# Reading a nanobody interface with a DUF4398 domain protein

The target, a DUF4398 domain-containing protein from a Desulfobacteraceae bacterium: MLKEKTIRKFIGISVLTLSLLSGACASGTPPVAKISDVENAIVRARESTAMTYAPLDLKFAEEKLKEAKSLVAQKDYLSASQLLDEALIDAKLAEAKSRSEREKMQTAEMRESIDQMRKEIERKSQGQ

The starting binder, a nanobody of 123 residues: QVQLVESGGGLVQAGGSLRLSCAASGFTISLNPAGWYRQAPGKEREFVAAISGSGSRTYYADSVKGRFTISRDNAKNTVYLQMNSLKPEDTAVYYCAVREYSPYNPYDGRDYWGQGTQVTVSS

Structure prediction before any mutation:
Amino acid sequence: MLKEKTIRKFIGISVLTLSLLSGACASGTPPVAKISDVENAIVRARESTAMTYAPLDLKFAEEKLKEAKSLVAQKDYLSASQLLDEALIDAKLAEAKSRSEREKMQTAEMRESIDQMRKEIERKSQGQ
Amino acid sequence: QVQLVESGGGLVQAGGSLRLSCAASGFTISLNPAGWYRQAPGKEREFVAAISGSGSRTYYADSVKGRFTISRDNAKNTVYLQMNSLKPEDTAVYYCAVREYSPYNPYDGRDYWGQGTQVTVSS
């Protein structure tokens, strides 16, 4: 009875230790494709003027990408992959918000230009 | 209507400390990322610090790392910037920014800005 209990505790400790060591090892492959996806999404967000219209979302994407690259260097691929998923969402949101705001501003400017042209046509007609 | 009100600025000697507050009204800040930016006269607005909606992630400009700490108190609907070891280079108007989440249109988002609070660090 004592020998069986001692053996079970020793086996349980060994299994837990092996599980912790396996969990501590950076298994799998570096998330290279996810890094590229986030980098491209950040480029698209910047091209959509996200520095003006969505600076917080863009900043979070950039900082998460930087942190994820540090995690890759430490071979913590699981944590890096999860952070890259978050960064991609932030970058895509920054792009979408910026496109929406730019479209609203362009519509307002176009409407104002049309109003100015109408006033100039009306002024010329009255001058006649 | 969303309002952001910064407070806690003022004149302080180099090496001193200030704590800035950004109180939000018109929405619940707890779900929204927030940040601090600053603008010195004749310079572009620059990033200082940011905090995620949950508070689990914080980011800092290299020039303030180790001296400034961003935090949030969701019960008070407020974001803070603790500024320690202040330098004359930290002199600027500090702006709070918060991303408002829209439950009706997630793409109709804006970053809202406060009016700013002046921080002046004398040598």

The site is almost entirely helical. Target Pro55, Leu56 and Phe60 form a nonpolar patch, bordered by charged residues including Asp57, Glu63, Glu67 and Lys97. The binder's CDR1 and CDR2 loops meet Phe60, its framework meets Leu56 and Lys59, and its CDR3 loop lies near Asp57 and Lys97.

Numbering runs sequentially along each chain and follows no antibody scheme. All structures and effects on binding are computed predictions, not measurements. Each mutant is made from and compared with the reference, the best design so far, which at first is the starting binder.

## The charged borders of the site

R57S replaces binder Arg57, a CDR2 residue that forms a salt bridge with target Glu67 and rests against Leu83. Introduced into this binder, the swap is a large predicted setback for binding. The mutant cannot be placed reliably on the target, so its contacts are unknown. Serine presumably lacks the reach and charge to pair with Glu67.

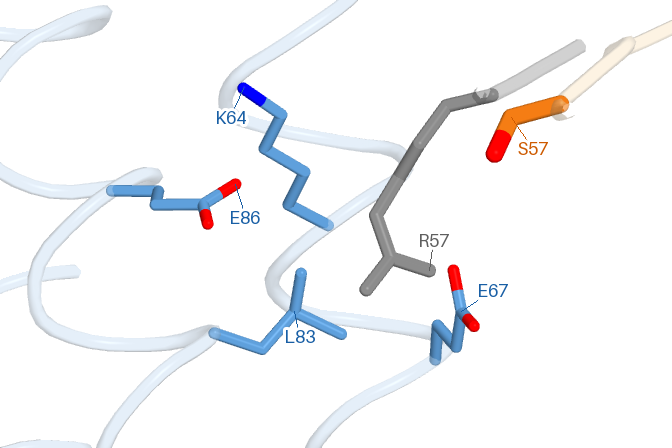
R57S, with the old side chain in gray, the new one in orange, and target Lys64, Glu67, Leu83 and Glu86 in blue. In every panel, a dashed line is a polar contact in that particular model; the text follows the consensus of the predictions, so the two can differ.

R57M exchanges the same arginine for a long, flexible, uncharged side chain. The result is likely a far poorer binder than the reference. Its pose is uncertain, but the loss suggests that length alone cannot replace the salt bridge.

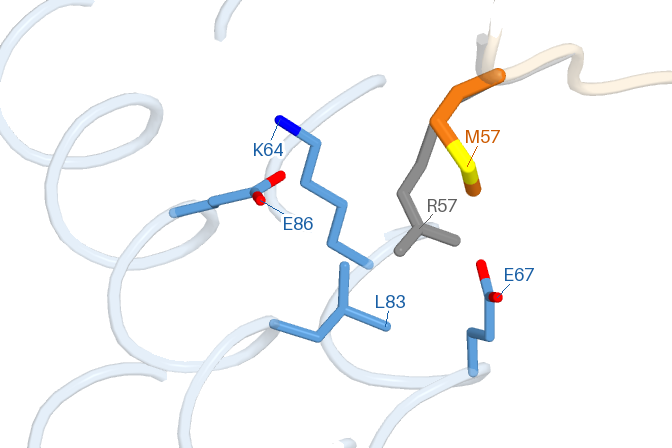
R57M laid onto the reference pose, with target Lys64, Glu67, Leu83 and Glu86.

D111G removes the side chain of binder Asp111 in CDR3. This aspartate touches target Pro55 and Leu56, hydrogen bonds to the Leu56 backbone and pairs with Lys97, while sitting near the like charge of Asp57. Versus the reference, the mutant is probably an equally good binder, and it is not kept. Gly111 makes no lasting contact, so the aspartate's attractions and repulsion may roughly cancel.

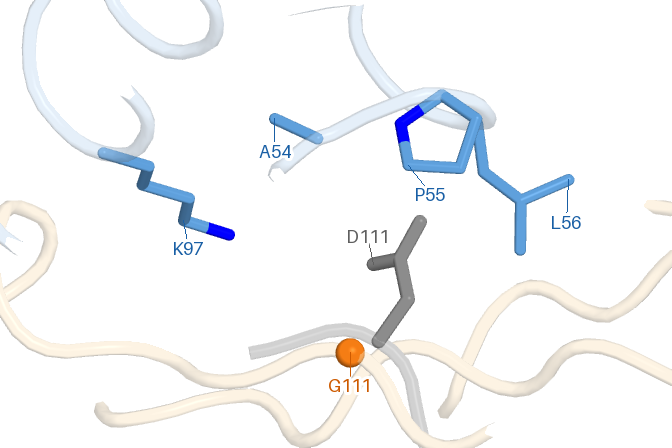
D111G with target Ala54, Pro55, Leu56 and Lys97.

## CDR2 along the target helix

R57A trims binder Arg57, the partner of target Glu67, to a methyl side chain. The swap is a predicted setback for binding. No dependable pose emerges, and the lost charge is again a likely cause, though the contacts do not explain why alanine costs less than serine or methionine.

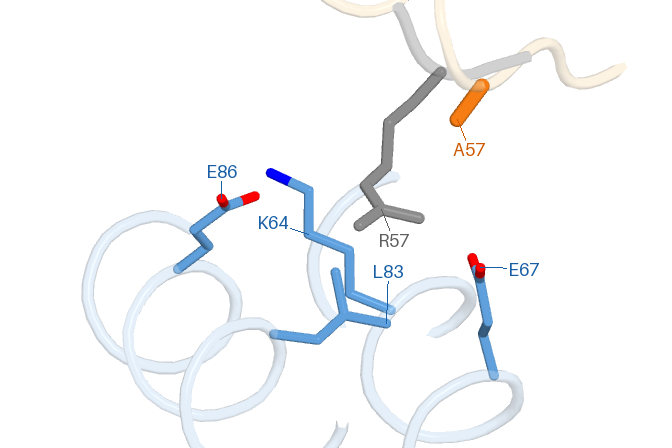
R57A with target Lys64, Glu67, Leu83 and Glu86.

Y59V replaces binder Tyr59, which lies against target Phe60 and Glu63. With valine here, the nanobody is likely a far poorer binder than the reference. Its placement is unresolved, but a short, branched side chain probably cannot cover the surface that the ring does.

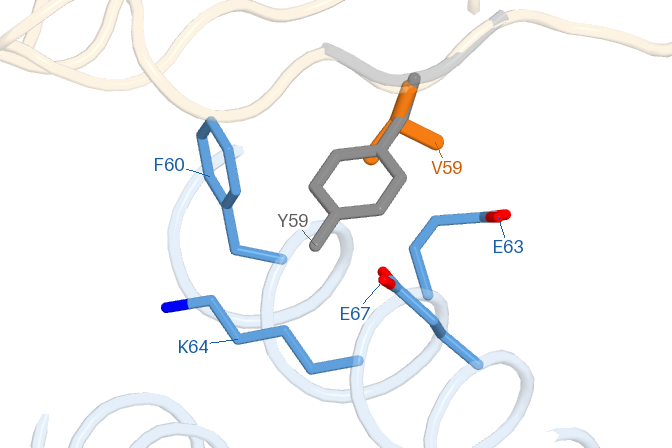
Y59V laid onto the reference pose, with target Phe60, Glu63, Lys64 and Glu67.

Y59E puts an acid in place of that same ring. Versus the reference, this mutant is probably the weaker binder. It has no trustworthy pose either. Lost aromatic packing would account for the direction of the change, though not for its being milder than with valine.

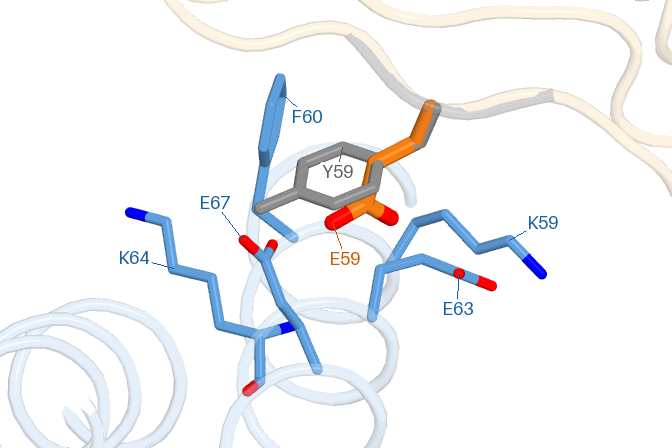
Y59E laid onto the reference pose, with target Lys59, Phe60, Glu63, Lys64 and Glu67.

R57L places a branched hydrocarbon where binder Arg57 meets target Glu67 and Leu83. In this binder, it is a large computed setback for binding. The new contacts cannot be assigned, but any nonpolar contact with Leu83 seems insufficient to replace the ion pair.

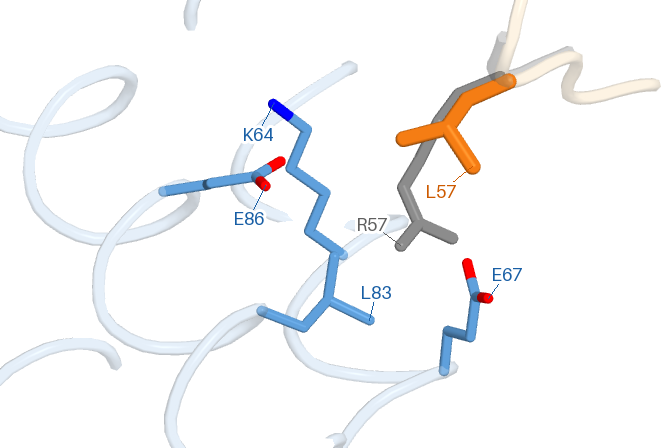
R57L laid onto the reference pose, with target Lys64, Glu67, Leu83 and Glu86.

## The surface facing target Leu56

G35Q adds a polar side chain at binder Gly35, a CDR1 residue that only grazes target Leu56. The mutant is likely a far poorer binder than the reference. It settles into no clear pose, perhaps because glutamine takes up space that the target's nonpolar patch needs.

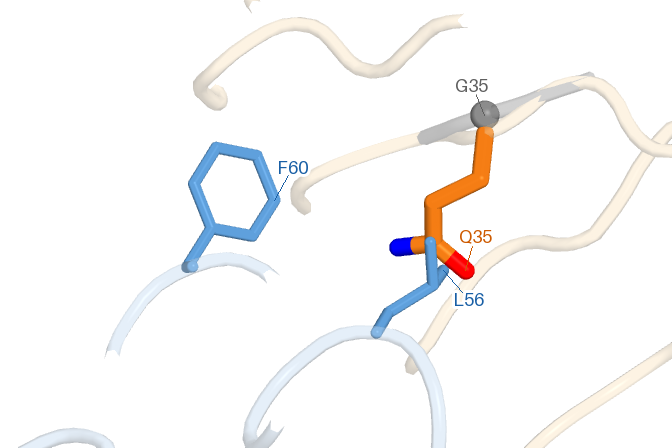
G35Q laid onto the reference pose, with target Leu56 and Phe60.

A97W enlarges binder Ala97, at the base of CDR3, which also just brushes target Leu56. Versus the reference, this is probably much the weaker binder. The complex is too uncertain to show contacts, but the bulky indole plausibly holds the two surfaces apart.

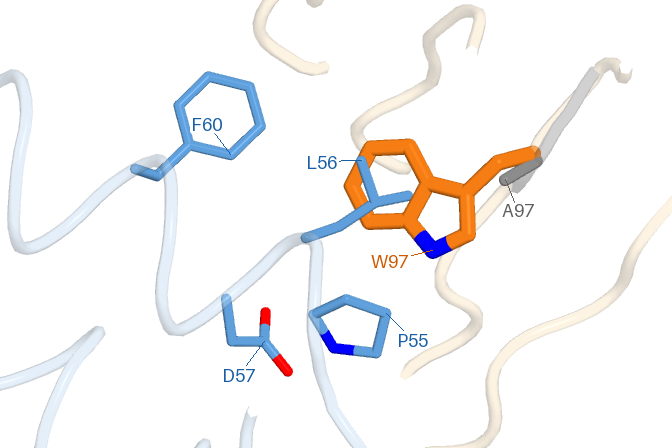
A97W laid onto the reference pose, with target Pro55, Leu56, Asp57 and Phe60.

## Rings and charges in CDR2 and CDR3

R57F sets an aromatic ring where binder Arg57 contacts target Glu67 and Leu83. The swap is a large predicted setback for binding. The pose is again undetermined, and a flat side chain without charge appears to be no substitute for the guanidinium group.

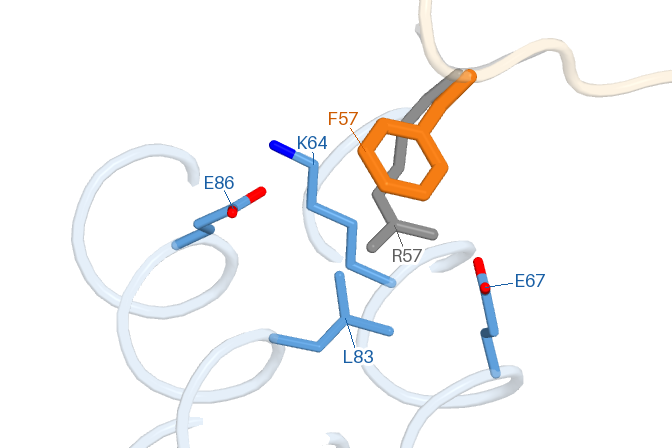
R57F laid onto the reference pose, with target Lys64, Glu67, Leu83 and Glu86.

Y101R changes binder Tyr101, a CDR3 residue with no consistent target contact. The result is likely a better binder than the reference. Arg101 has no consistent partner either, so direct contacts do not explain the gain, and an effect on loop shape or overall charge is only a possibility. Y101R is carried forward into the new reference.

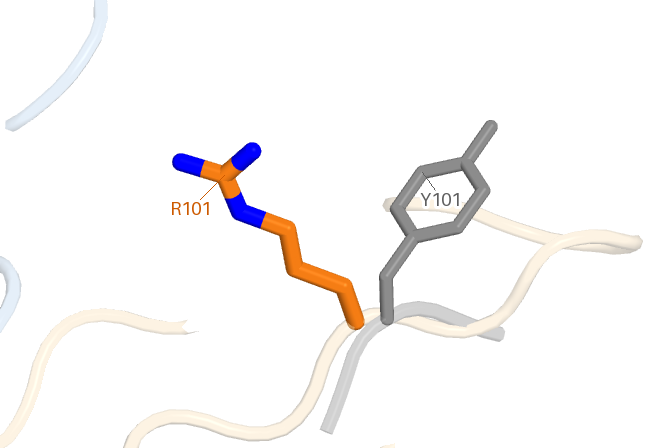
Y101R, with no target residue close enough to be drawn.

R57Y replaces binder Arg57, which in this reference still pairs with target Glu67 but no longer rests against Leu83. Versus the reference, the mutant is probably a much weaker binder. Its position on the target is unclear. Tyrosine can donate a hydrogen bond, but that apparently does not stand in for a positive charge.

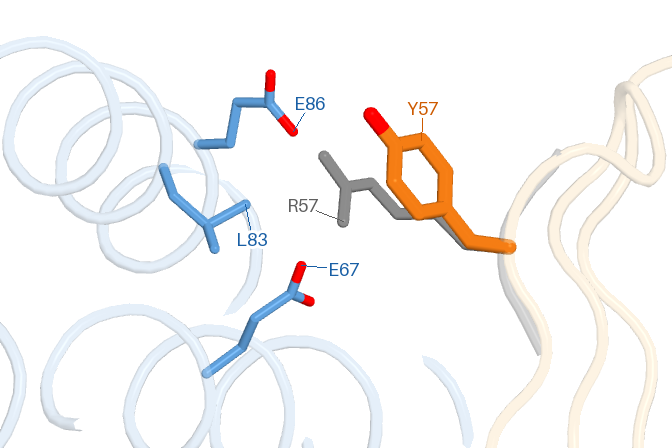
R57Y laid onto the reference pose, with target Glu67, Leu83 and Glu86.

Y59R replaces binder Tyr59, which now hydrogen bonds to target Glu67 as well as touching Phe60 and Glu63. Introduced here, arginine is a large modelled setback for binding. No reliable contacts can be read. Although the nearby glutamates might welcome a cation, the results with valine, glutamate and arginine together suggest that the tyrosine's fit matters more.

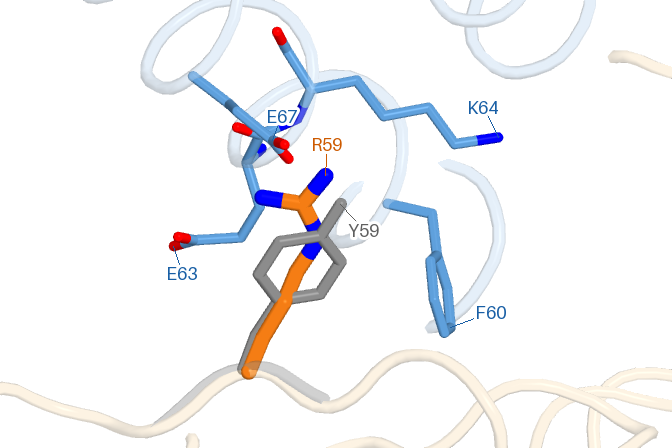
Y59R laid onto the reference pose, with target Phe60, Glu63, Lys64 and Glu67.

## The end of CDR3 and the edge of CDR2

D111Y puts a ring at binder Asp111. In this reference the aspartate touches target Ala54, Pro55 and Leu56, bonds to the Leu56 backbone and pairs with Lys97, still close to Asp57. The mutant is likely a far better binder than the reference.

Tyr111 nestles against target Ala54, Pro55, Leu56 and Lys97. It hydrogen bonds to the backbone of Ala54, Leu56 and Asp57, and to the Asp57 side chain. Elsewhere, the backbone of binder Gly109 gains a hydrogen bond to target Lys97, while binder Ala97 loses contact with target Leu56. Glycine also removes the negative charge without a predicted benefit, so the gain probably comes from what tyrosine adds. D111Y joins Y101R in the reference.

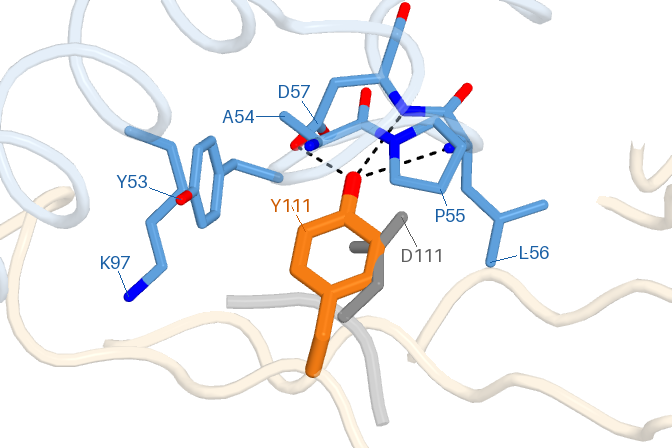
D111Y with target Tyr53, Ala54, Pro55, Leu56, Asp57 and Lys97.

T58I alters binder Thr58, which lies between Arg57 and Tyr59 but makes no regular contact with the target. Versus the reference, this is probably an equally good binder. Ile58 also stays clear of the target, which may be why its extra nonpolar surface adds nothing. Threonine is retained.

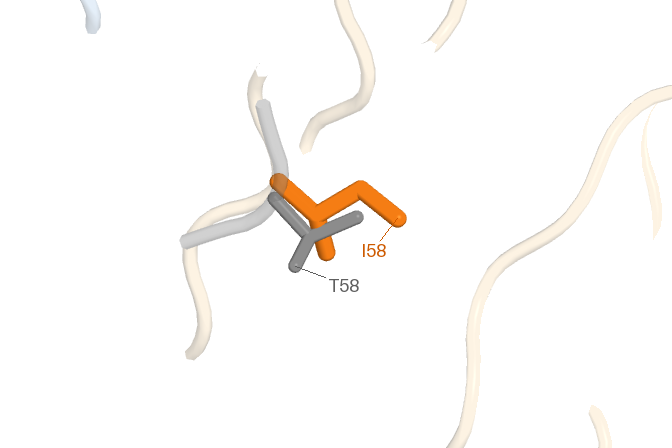
T58I, with no target residue close enough to be drawn.

R110K exchanges one cation for another at binder Arg110, which only skims target Lys97. The swap is a predicted neutral change for binding and is not kept. Lys110 makes the same glancing contact. Binder Arg99 loses its contact with target Leu56 and also its closeness to the like charge of Lys97, changes that may offset each other.

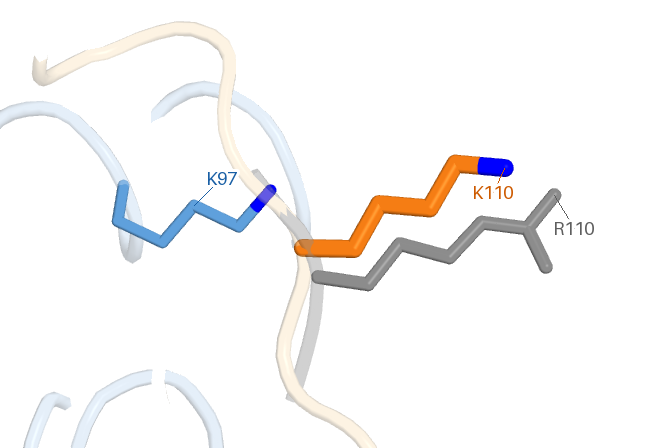
R110K with target Lys97.

Y111T keeps a hydroxyl but removes the ring of binder Tyr111, which engages target Ala54 through Asp57 as well as Lys97. The mutant is likely a far poorer binder than the reference. Thr111 only hydrogen bonds to target Lys97. It seems too short to supply the packing or reach the backbone, so tyrosine stays.

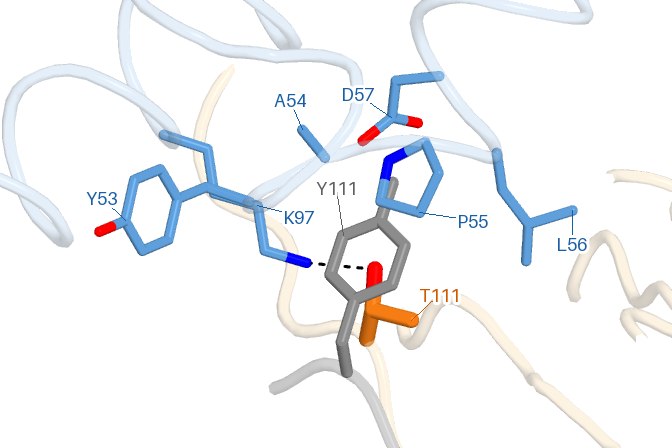
Y111T with target Tyr53, Ala54, Pro55, Leu56, Asp57 and Lys97.

R110H puts a mostly uncharged ring at binder Arg110, on the fringe of target Lys97. Versus the reference, the mutant probably binds about equally well, and it is not kept. His110 touches Lys97 just as lightly, which suggests that this side chain contributes little.

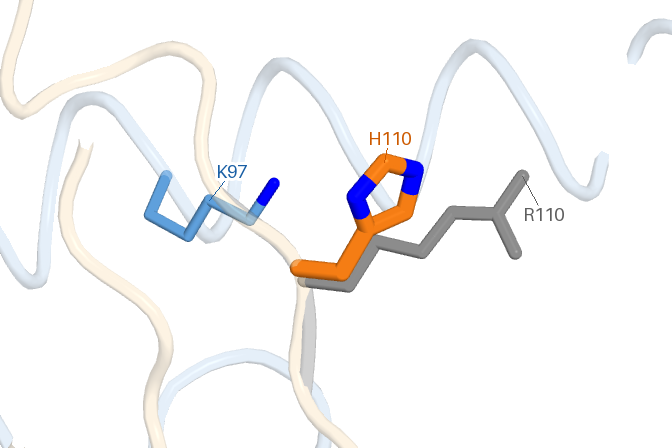
R110H with target Lys97.

## The interface as a whole

The best design carries Y101R and D111Y. It is predicted to bind far better than the starting nanobody, with moderate confidence in the modelled interface.

Its sequence: QVQLVESGGGLVQAGGSLRLSCAASGFTISLNPAGWYRQAPGKEREFVAAISGSGSRTYYADSVKGRFTISRDNAKNTVYLQMNSLKPEDTAVYYCAVRERSPYNPYDGRYYWGQGTQVTVSS

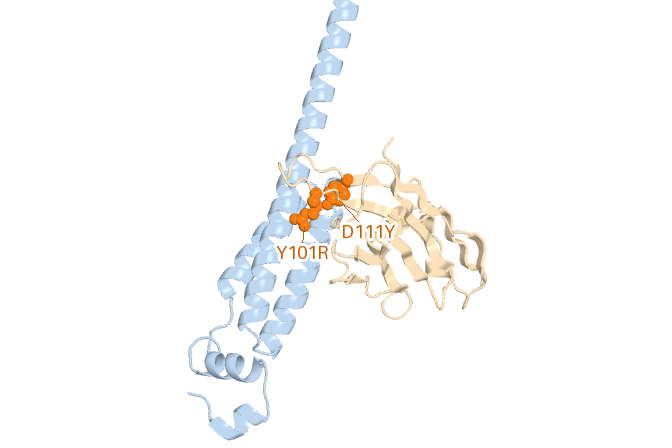
The final complex, with the target in pale blue, the binder in pale orange, and the side chains changed by Y101R and D111Y as orange spheres.

The predictions favor a binder that covers the target's nonpolar patch and satisfies the polar groups on either side. In CDR2, that means arginine at position 57 to pair with target Glu67, and tyrosine at 59 to lie over target Phe60 and Glu63 while bonding to Glu67. In CDR3, it means tyrosine at 111, which combines packing with hydrogen bonds along target Ala54 to Asp57. Arginine at binder position 101 is also favored, for reasons the contacts do not reveal, while positions 58 and 110 tolerate the swaps tried.

The predictions argue against uncharged replacements for binder Arg57, against giving up either tyrosine ring, and against bulky side chains at binder positions 35 and 97, where small residues appear to leave room for target Leu56.